Designing a minibinder against a streptococcal DUF4176 protein

The starting design is a 64-residue minibinder that pairs two short strands with its target, a DUF4176 domain-containing protein from Streptococcus, and rests its first helix against a target helix.

Target: MAAASRQQLPVGSVVNISDEAANVVIIGQFPVVENDGDKGYYDFVGVTLPIGYDAKTLLFFNKEDINNVIFLGYIDAAFQSFLKEADSFEKETRLQKLKASQARREQDDL

Starting binder: VYRAPADDEGIYFNLGILHAAKQNPDNPLARRVKELMKKVIAGESSPEEERELRRLAREFIRSQ

Co-folded model of the target and the binder:
């Protein structure tokens, strides 16, 4: 648990996340987004399997949303170099980290 | 979990693009993309700069 929370997940990792039955592959890290005027970031952006990227829907989520890591993606020197960028981003950013408690509620189905 | 369309204008960049811009200084777009991303990260960007970043980031990715 604690060791897993310290470990960054590379692109290509497959996870199961809260409130999503399909497995999700991570395709990006620290996406910066604006949602309804609130600018911020999440830990990850992914797409559902088995289809993957379909040019339609992206899922934004945080480490706290991960129930299980099913497959660990590719780790190499380039990924390790990227981790230095990630550390600097987290220390320097003035953007808020968006959370599930800040996610919009779906009201349009009523 | 936040679900958004892949072409949503509110999606600015992920951190991998900033890293790529730092690693490719000879690309004429890289310097500007890097500068704009840093402003967004610092909370110092204007709406005009954010629109420019969304366009330039796409151009930068295509030019790779």
């Amino acid at each position: 648990m604690a060791a897993a929370s310290r470990q960054q997940l590379p692109v290509g990792s497959v996870v199961n996340i809260s409130d999503e039955a399909a497995n999700v592959v991570i395709i990006g890290q620290f996406p910066v987004v604006e949602n309804d005027g609130d600018k911020g970031y999440y830990d990850f952006v992914g797409v559902t399997l088995p289809i993957g990227y379909d040019a339609k829907t992206l899922l934004f989520f945080n480490k706290e949303d991960i129930n299980n890591v099913i497959f660990l993606g590719y780790i190499d020197a380039a990924f390790q170099s990227f981790l230095k960028e990630a550390d600097s981003f987290e220390k320097e950013t003035r953007l808020q980290k968006l959370k599930a408690s800040q996610a919009r509620r779906e009201q349009d189905d009523l | 979990v936040y679900r958004a369309p892949a072409d949503d204008e509110g999606i600015y960049f992920n951190l991998g693009i900033l890293h790529a811009a730092k690693q490719n200084p000879d690309n004429p777009l890289a310097r500007r993309v890097k500068e704009l991303m840093k402003k967004v990260i610092a909370g110092e960007s204007s709406p005009e700069e954010e629109r420019e970043l969304r366009r330039l980031a796409r151009e930068f990715i295509r030019s790779q």

Binder Tyr2 and Ala4 pair with target Phe60 and Leu58, binder Tyr12 and Phe13 pair with target Val32, and binder Leu15 nestles among target Phe30, Phe82 and Phe89. All structures and binding effects here are model predictions, so experiments might show otherwise. Each round makes swaps in the baseline, the best binder so far.

The binder bearing Y2V and V40Y is predicted to engage the target far less tightly than the baseline. Binder Tyr2 lies against target Asn35, Tyr42 and Phe60, while binder Val40 only grazes the target. The variant cannot be placed reliably, so lost aromatic packing is just one possible cause.

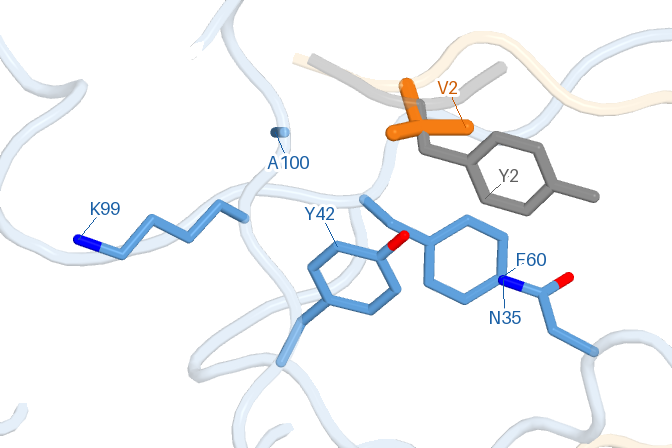
Y2V near target Asn35, Tyr42 and Phe60, with the old side chain gray, the new one orange and target residues blue. In every panel, a dashed line is a polar contact in that particular model; the description keeps to bonds found in a majority of the models.

Y2F with Y12F likely leaves modelled binding about the same. Both rings keep their neighbors, although position 12 loses its hydrogen bond to target Glu34. The hydroxyls seem dispensable, but the baseline stays.

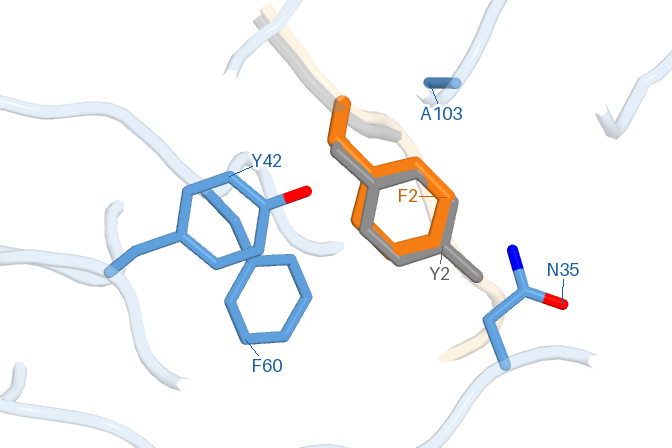
Y2F near target Asn35, Tyr42, Phe60 and Ala103.

With V1A, Y2F and Y12F, predicted engagement intensifies. Only V1A distinguishes this variant from the previous one, so it earns the credit in this background. Binder Ala1 keeps target Leu59 but leaves Ile17, and binder Arg3 settles against target Thr57 and Leu59, perhaps because the strand seats better. All three swaps enter the baseline.

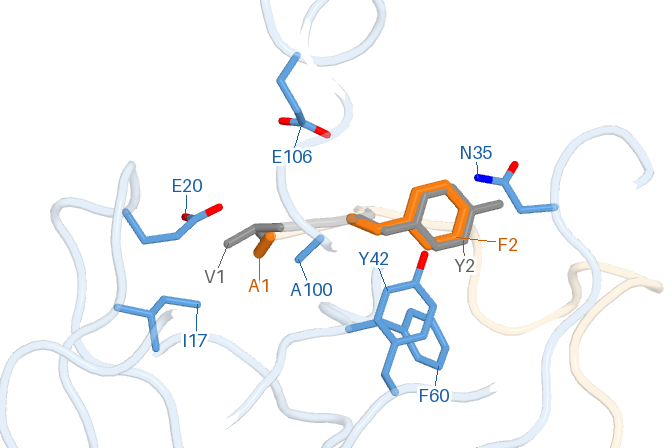
Y2F and V1A near target Ile17, Asn35, Tyr42 and Phe60.

Were the binder to take on F2D, F12L and L18E, a large loss of binding would be expected. Binder Asp2 gains a salt bridge to target Arg104 but gives up packing against Asn35 and Phe60. Binder Leu12 loses target Val33 and Lys39, and binder Glu18 finds no lasting partner. New polar contacts apparently cannot replace the rings.

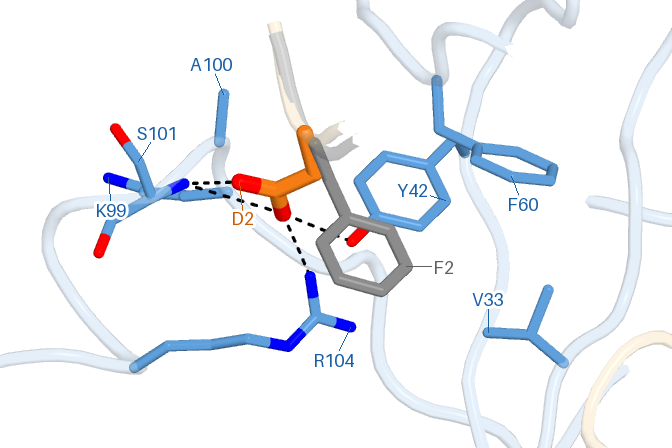
F2D near target Tyr42, Phe60 and Arg104.

The binder bearing F12R, L18Y and K22R is predicted to hold far less tightly. Binder Arg12 trades packing against target Val33 and Lys39 for a salt bridge with Glu34. Contacts at the other swapped positions hardly change, which points to the missing ring without proving it.

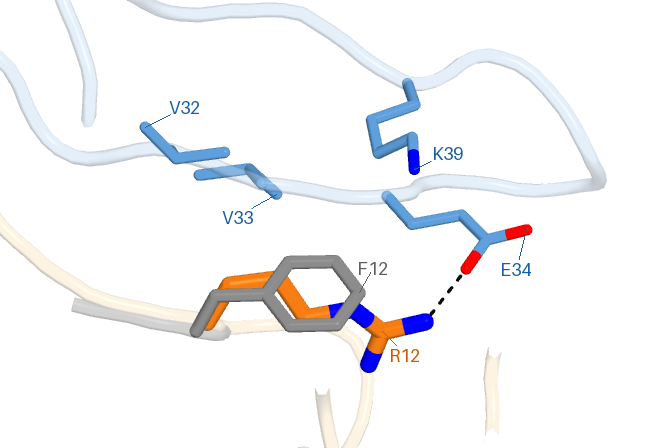
F12R near target Val32, Val33, Glu34 and Lys39.

F2W, G16A and K22R likely make a much looser binder in the model. Binder Trp2 keeps the old ring's partners and adds target Val33, binder Ala16 still only brushes target Phe82, and binder Arg22 keeps the salt bridge to target Glu85 but not the packing. These modest changes do not explain so large a loss.

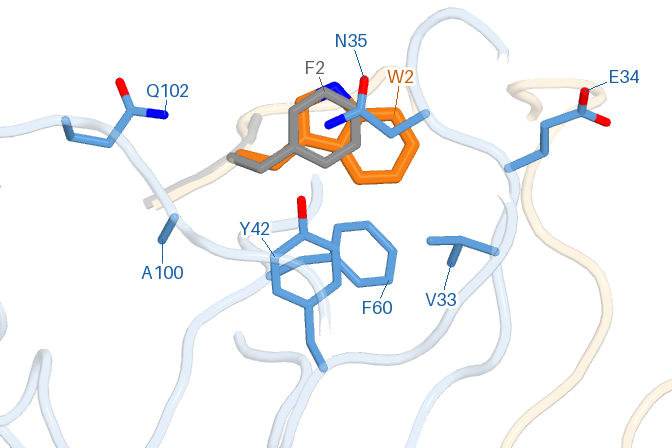
F2W near target Val33, Asn35, Tyr42 and Phe60.

With F2Y, G10P and V40L, predicted engagement fades sharply. Tyrosine has already been tolerated at position 2, and binder Leu40 adds packing against target Val32. Suspicion falls on binder Pro10, which lacks an amide hydrogen, constrains the loop and loses glycine's backbone hydrogen bond to target Glu34.

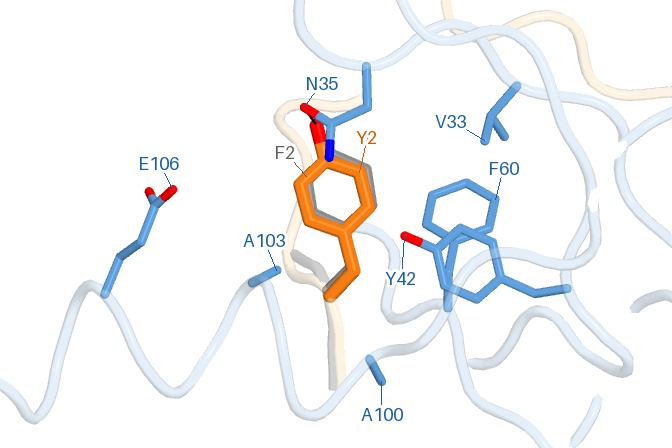
F2Y near target Asn35, Tyr42, Phe60 and Ala103.

Were the binder to adopt R3W, F12M and E50L, the computed result would be a large loss of binding. Binder Trp3 packs more widely, but the salt bridges from positions 3 and 50 to target Glu20 and Lys39 disappear, and binder Met12 touches only target Val32. Lost charge pairing and lost ring coverage may both matter.

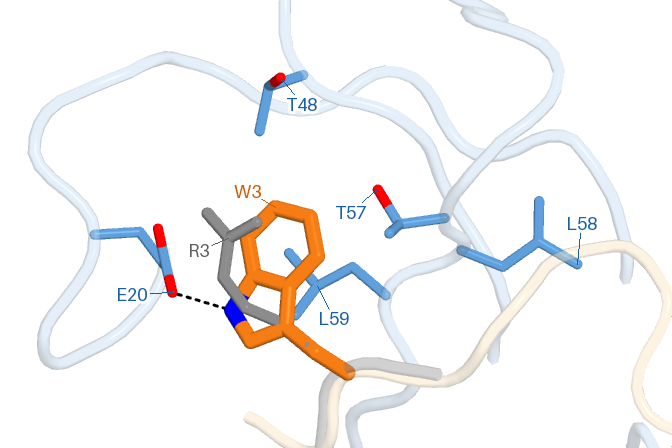
R3W near target Glu20, Thr48, Thr57 and Leu59.

The binder bearing I11N, L15D and E50N is predicted to engage far less tightly, and no dependable arrangement emerges. In the baseline, binder Ile11 touches target Phe60, binder Leu15 sits among the target phenylalanines, and binder Glu50 pairs with target Lys39. Burying aspartate among aromatic rings is plausibly costly, since its charge must shed water.

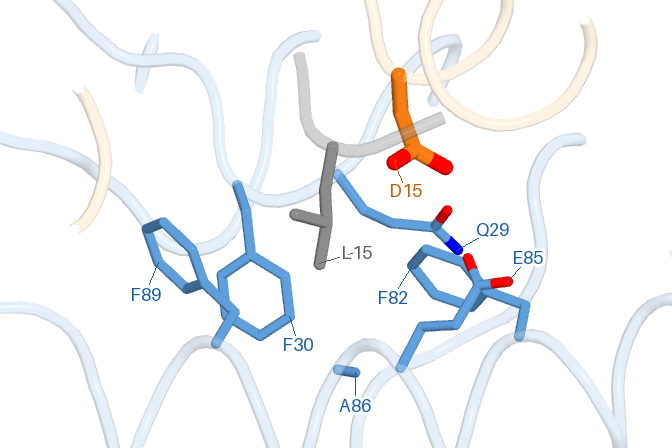
L15D near target Phe30, Phe82 and Phe89.

A42R with E50D likely makes a tighter binder in the model, and both swaps are carried forward. Binder Arg42 comes just within reach of target Glu92. Binder Asp50, like glutamate, pairs with target Lys39 while lying near the like-charged Glu34. Better electrostatics is possible, but the contacts change too little to say.

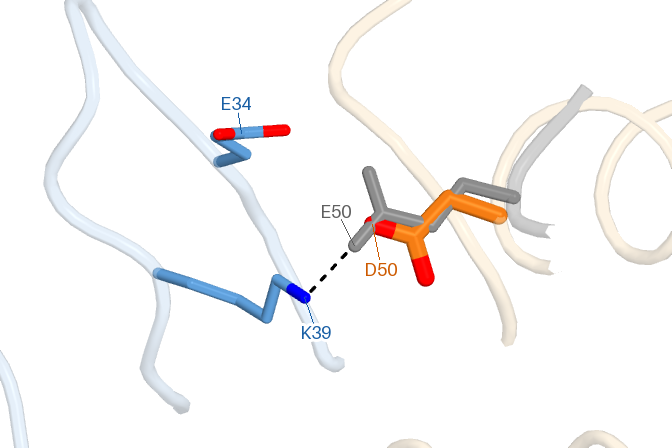
E50D near target Glu34 and Lys39.

With R3H, L15R and V40I, predicted engagement falls steeply. Binder Arg15 retains packing only against target Phe89 and loses the backbone bond to Gln29, again suggesting that this site rejects charge. Binder His3 reduces the salt bridge with target Glu20 to a hydrogen bond, while binder Ile40 remains peripheral.

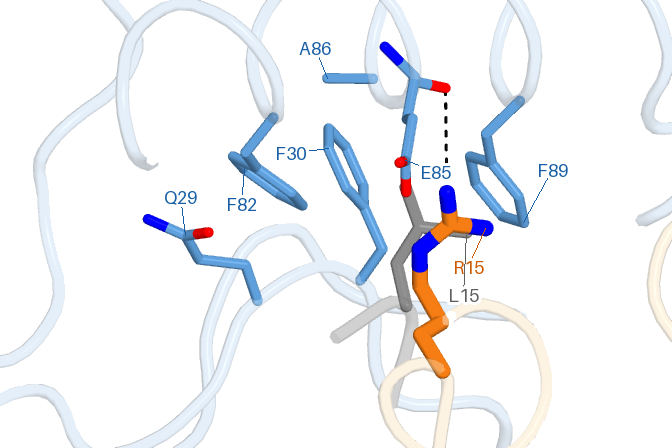
L15R near target Gln29, Phe30, Phe82 and Phe89.

Were the binder to take on F2M and A4G, a loss of binding would be expected. Both positions keep their backbone hydrogen bonds but stop packing against target Phe60, and binder Met2 also leaves target Asn35. Strand pairing seems to need side-chain support.

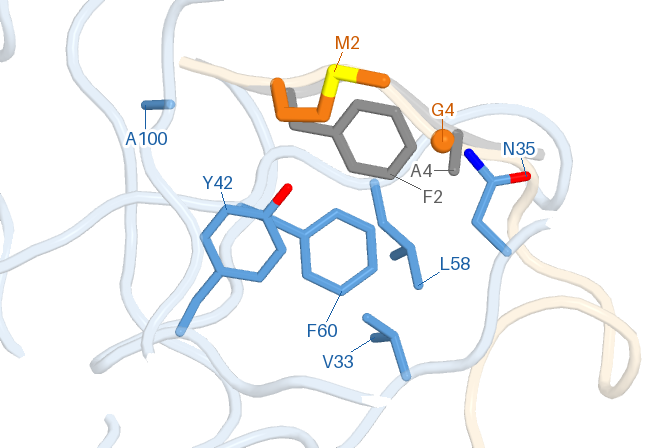
F2M and A4G near target Asn35, Tyr42, Leu58 and Phe60.

The binder bearing I41V and D50E is predicted to hold less tightly. Binder Val41 still touches target Phe89 and Thr93 but loses the hydrogen bond to Thr93. Binder Glu50 keeps its salt bridge to target Lys39, although binder Ser45 loses its hydrogen bond to that lysine. Either swap could be responsible.

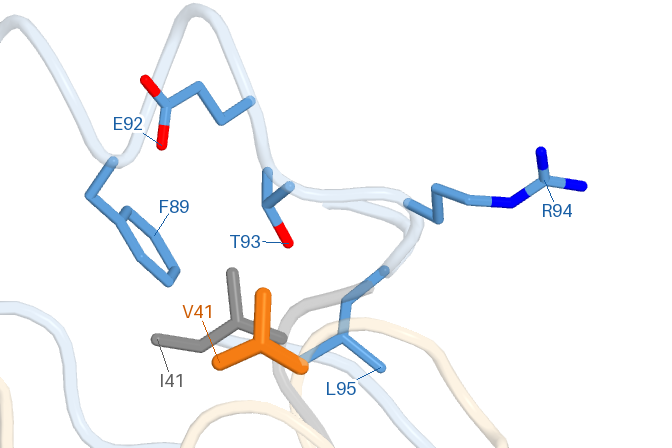
I41V near target Phe89, Thr93 and Arg94.

A4M with L15F likely loosens modelled binding. Binder Met4 adds target Val33, and binder Phe15 keeps leucine's partners, but nearby binder His19 stops packing against target Ser81 and Phe82. The larger ring may nudge the first helix, though this round does not isolate it.

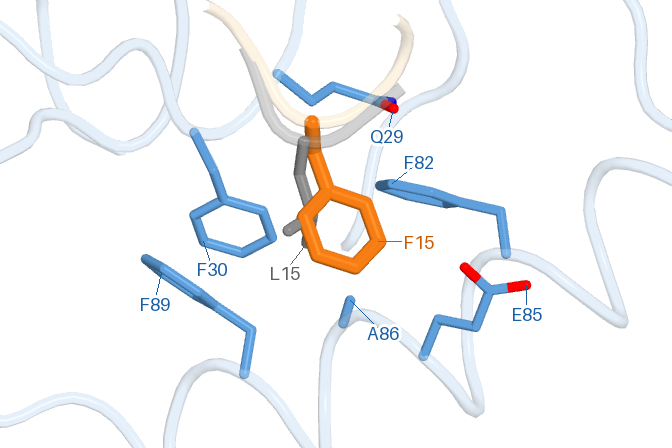
L15F near target Phe30, Phe82 and Phe89.

With A1L and I41T, predicted engagement weakens greatly. Binder Leu1 regains target Ile17, the contact shed by the helpful V1A, while the more polar binder Thr41 keeps its hydrogen bonds but loses packing against target Thr93. Both extra bulk at the terminus and less hydrophobic surface at position 41 may contribute.

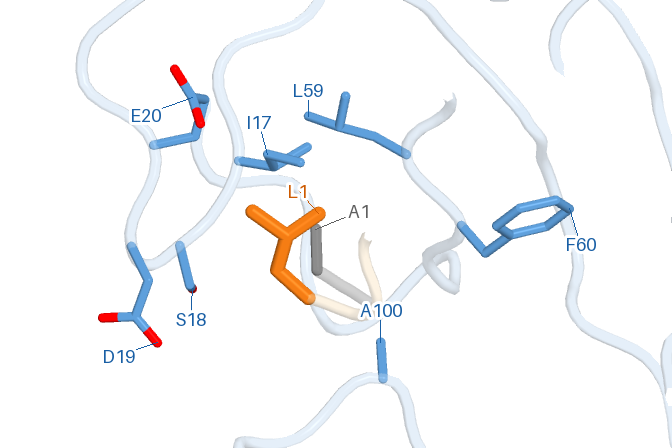
A1L near target Ile17, Leu59 and Ala100.

Were the binder to adopt A4L, I17T and H19F, the computed result would be improved binding, so all three join the baseline. Binder Leu4 keeps alanine's contacts while offering target Phe60 a larger side chain. Binder Phe19 covers target Ser81, Phe82 and now Glu85, and position 17 stays off the interface. Fuller hydrophobic packing is a reasonable explanation, with no single swap isolated.

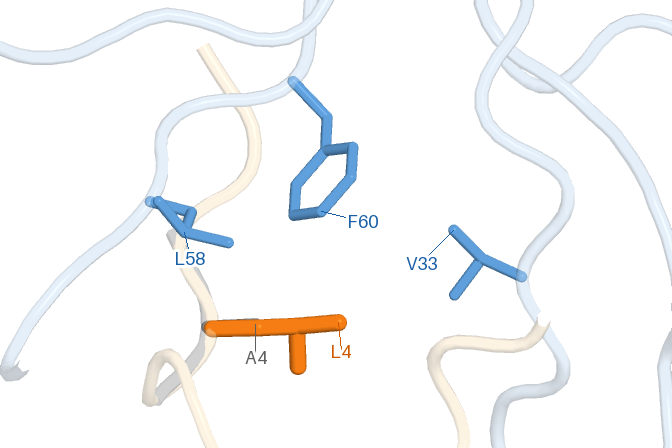
A4L near target Val33, Leu58 and Phe60.

The binder bearing F2I and G16I is predicted to engage less tightly than the baseline. Binder Ile16 gains packing against target Phe82, but binder Ile2 loses it against target Asn35, Phe60 and Ala103. A branched side chain seems unable to span the surface that the ring covers.

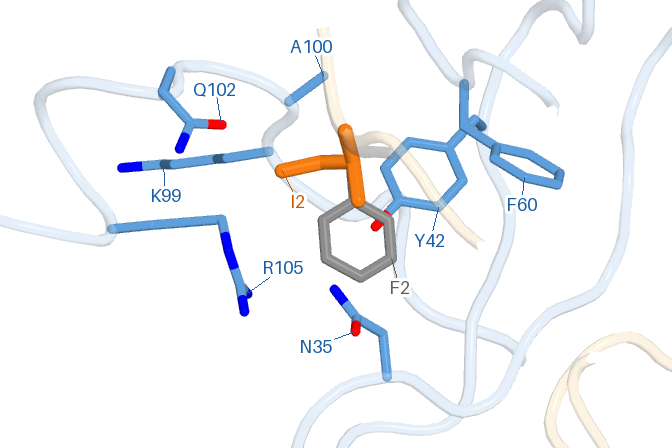
F2I near target Asn35, Tyr42, Phe60 and Ala100.

The best design carries V1A, Y2F, A4L, Y12F, I17T, H19F, A42R and E50D. It is predicted to bind far better than the start, with a confidently modelled interface.

Final binder: AFRLPADDEGIFFNLGTLFAAKQNPDNPLARRVKELMKKVIRGESSPEEDRELRRLAREFIRSQ

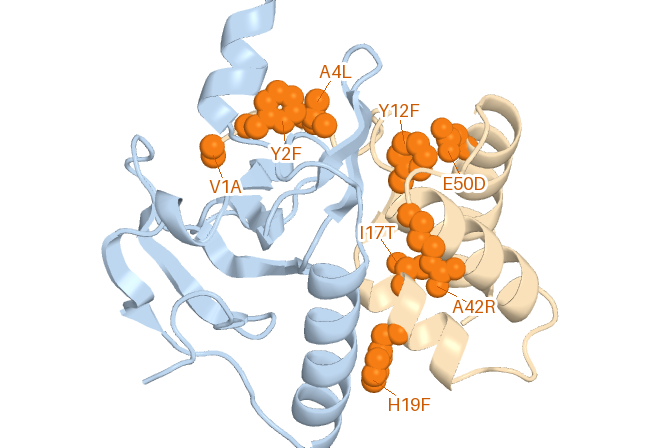
The final complex, with the target pale blue, the binder pale orange and side chains that differ from the start as orange spheres.

Against this target, the predictions favor backbone pairing from binder positions 2, 4, 12 and 13, reinforced by hydrophobic side chains. Binder Phe2 and Leu4 cover target Phe60, and binder Phe12 covers target Val32 and Val33. Binder Leu15, Phe19 and Ile41 meet the target helix around Phe82 and Phe89. A small residue suits position 1, and glycine suits position 10. Around this core, binder Arg3, Lys22, Arg42, Asp50 and Arg54 form salt bridges with target Glu20, Glu85, Glu92, Lys39 and Glu34, respectively.

Because the swaps come in groups, the warnings are tentative. The predictions favor avoiding nonaromatic residues at binder positions 2 and 12, tryptophan at 2, proline at 10, charge or extra bulk at 15, and smaller side chains at 41.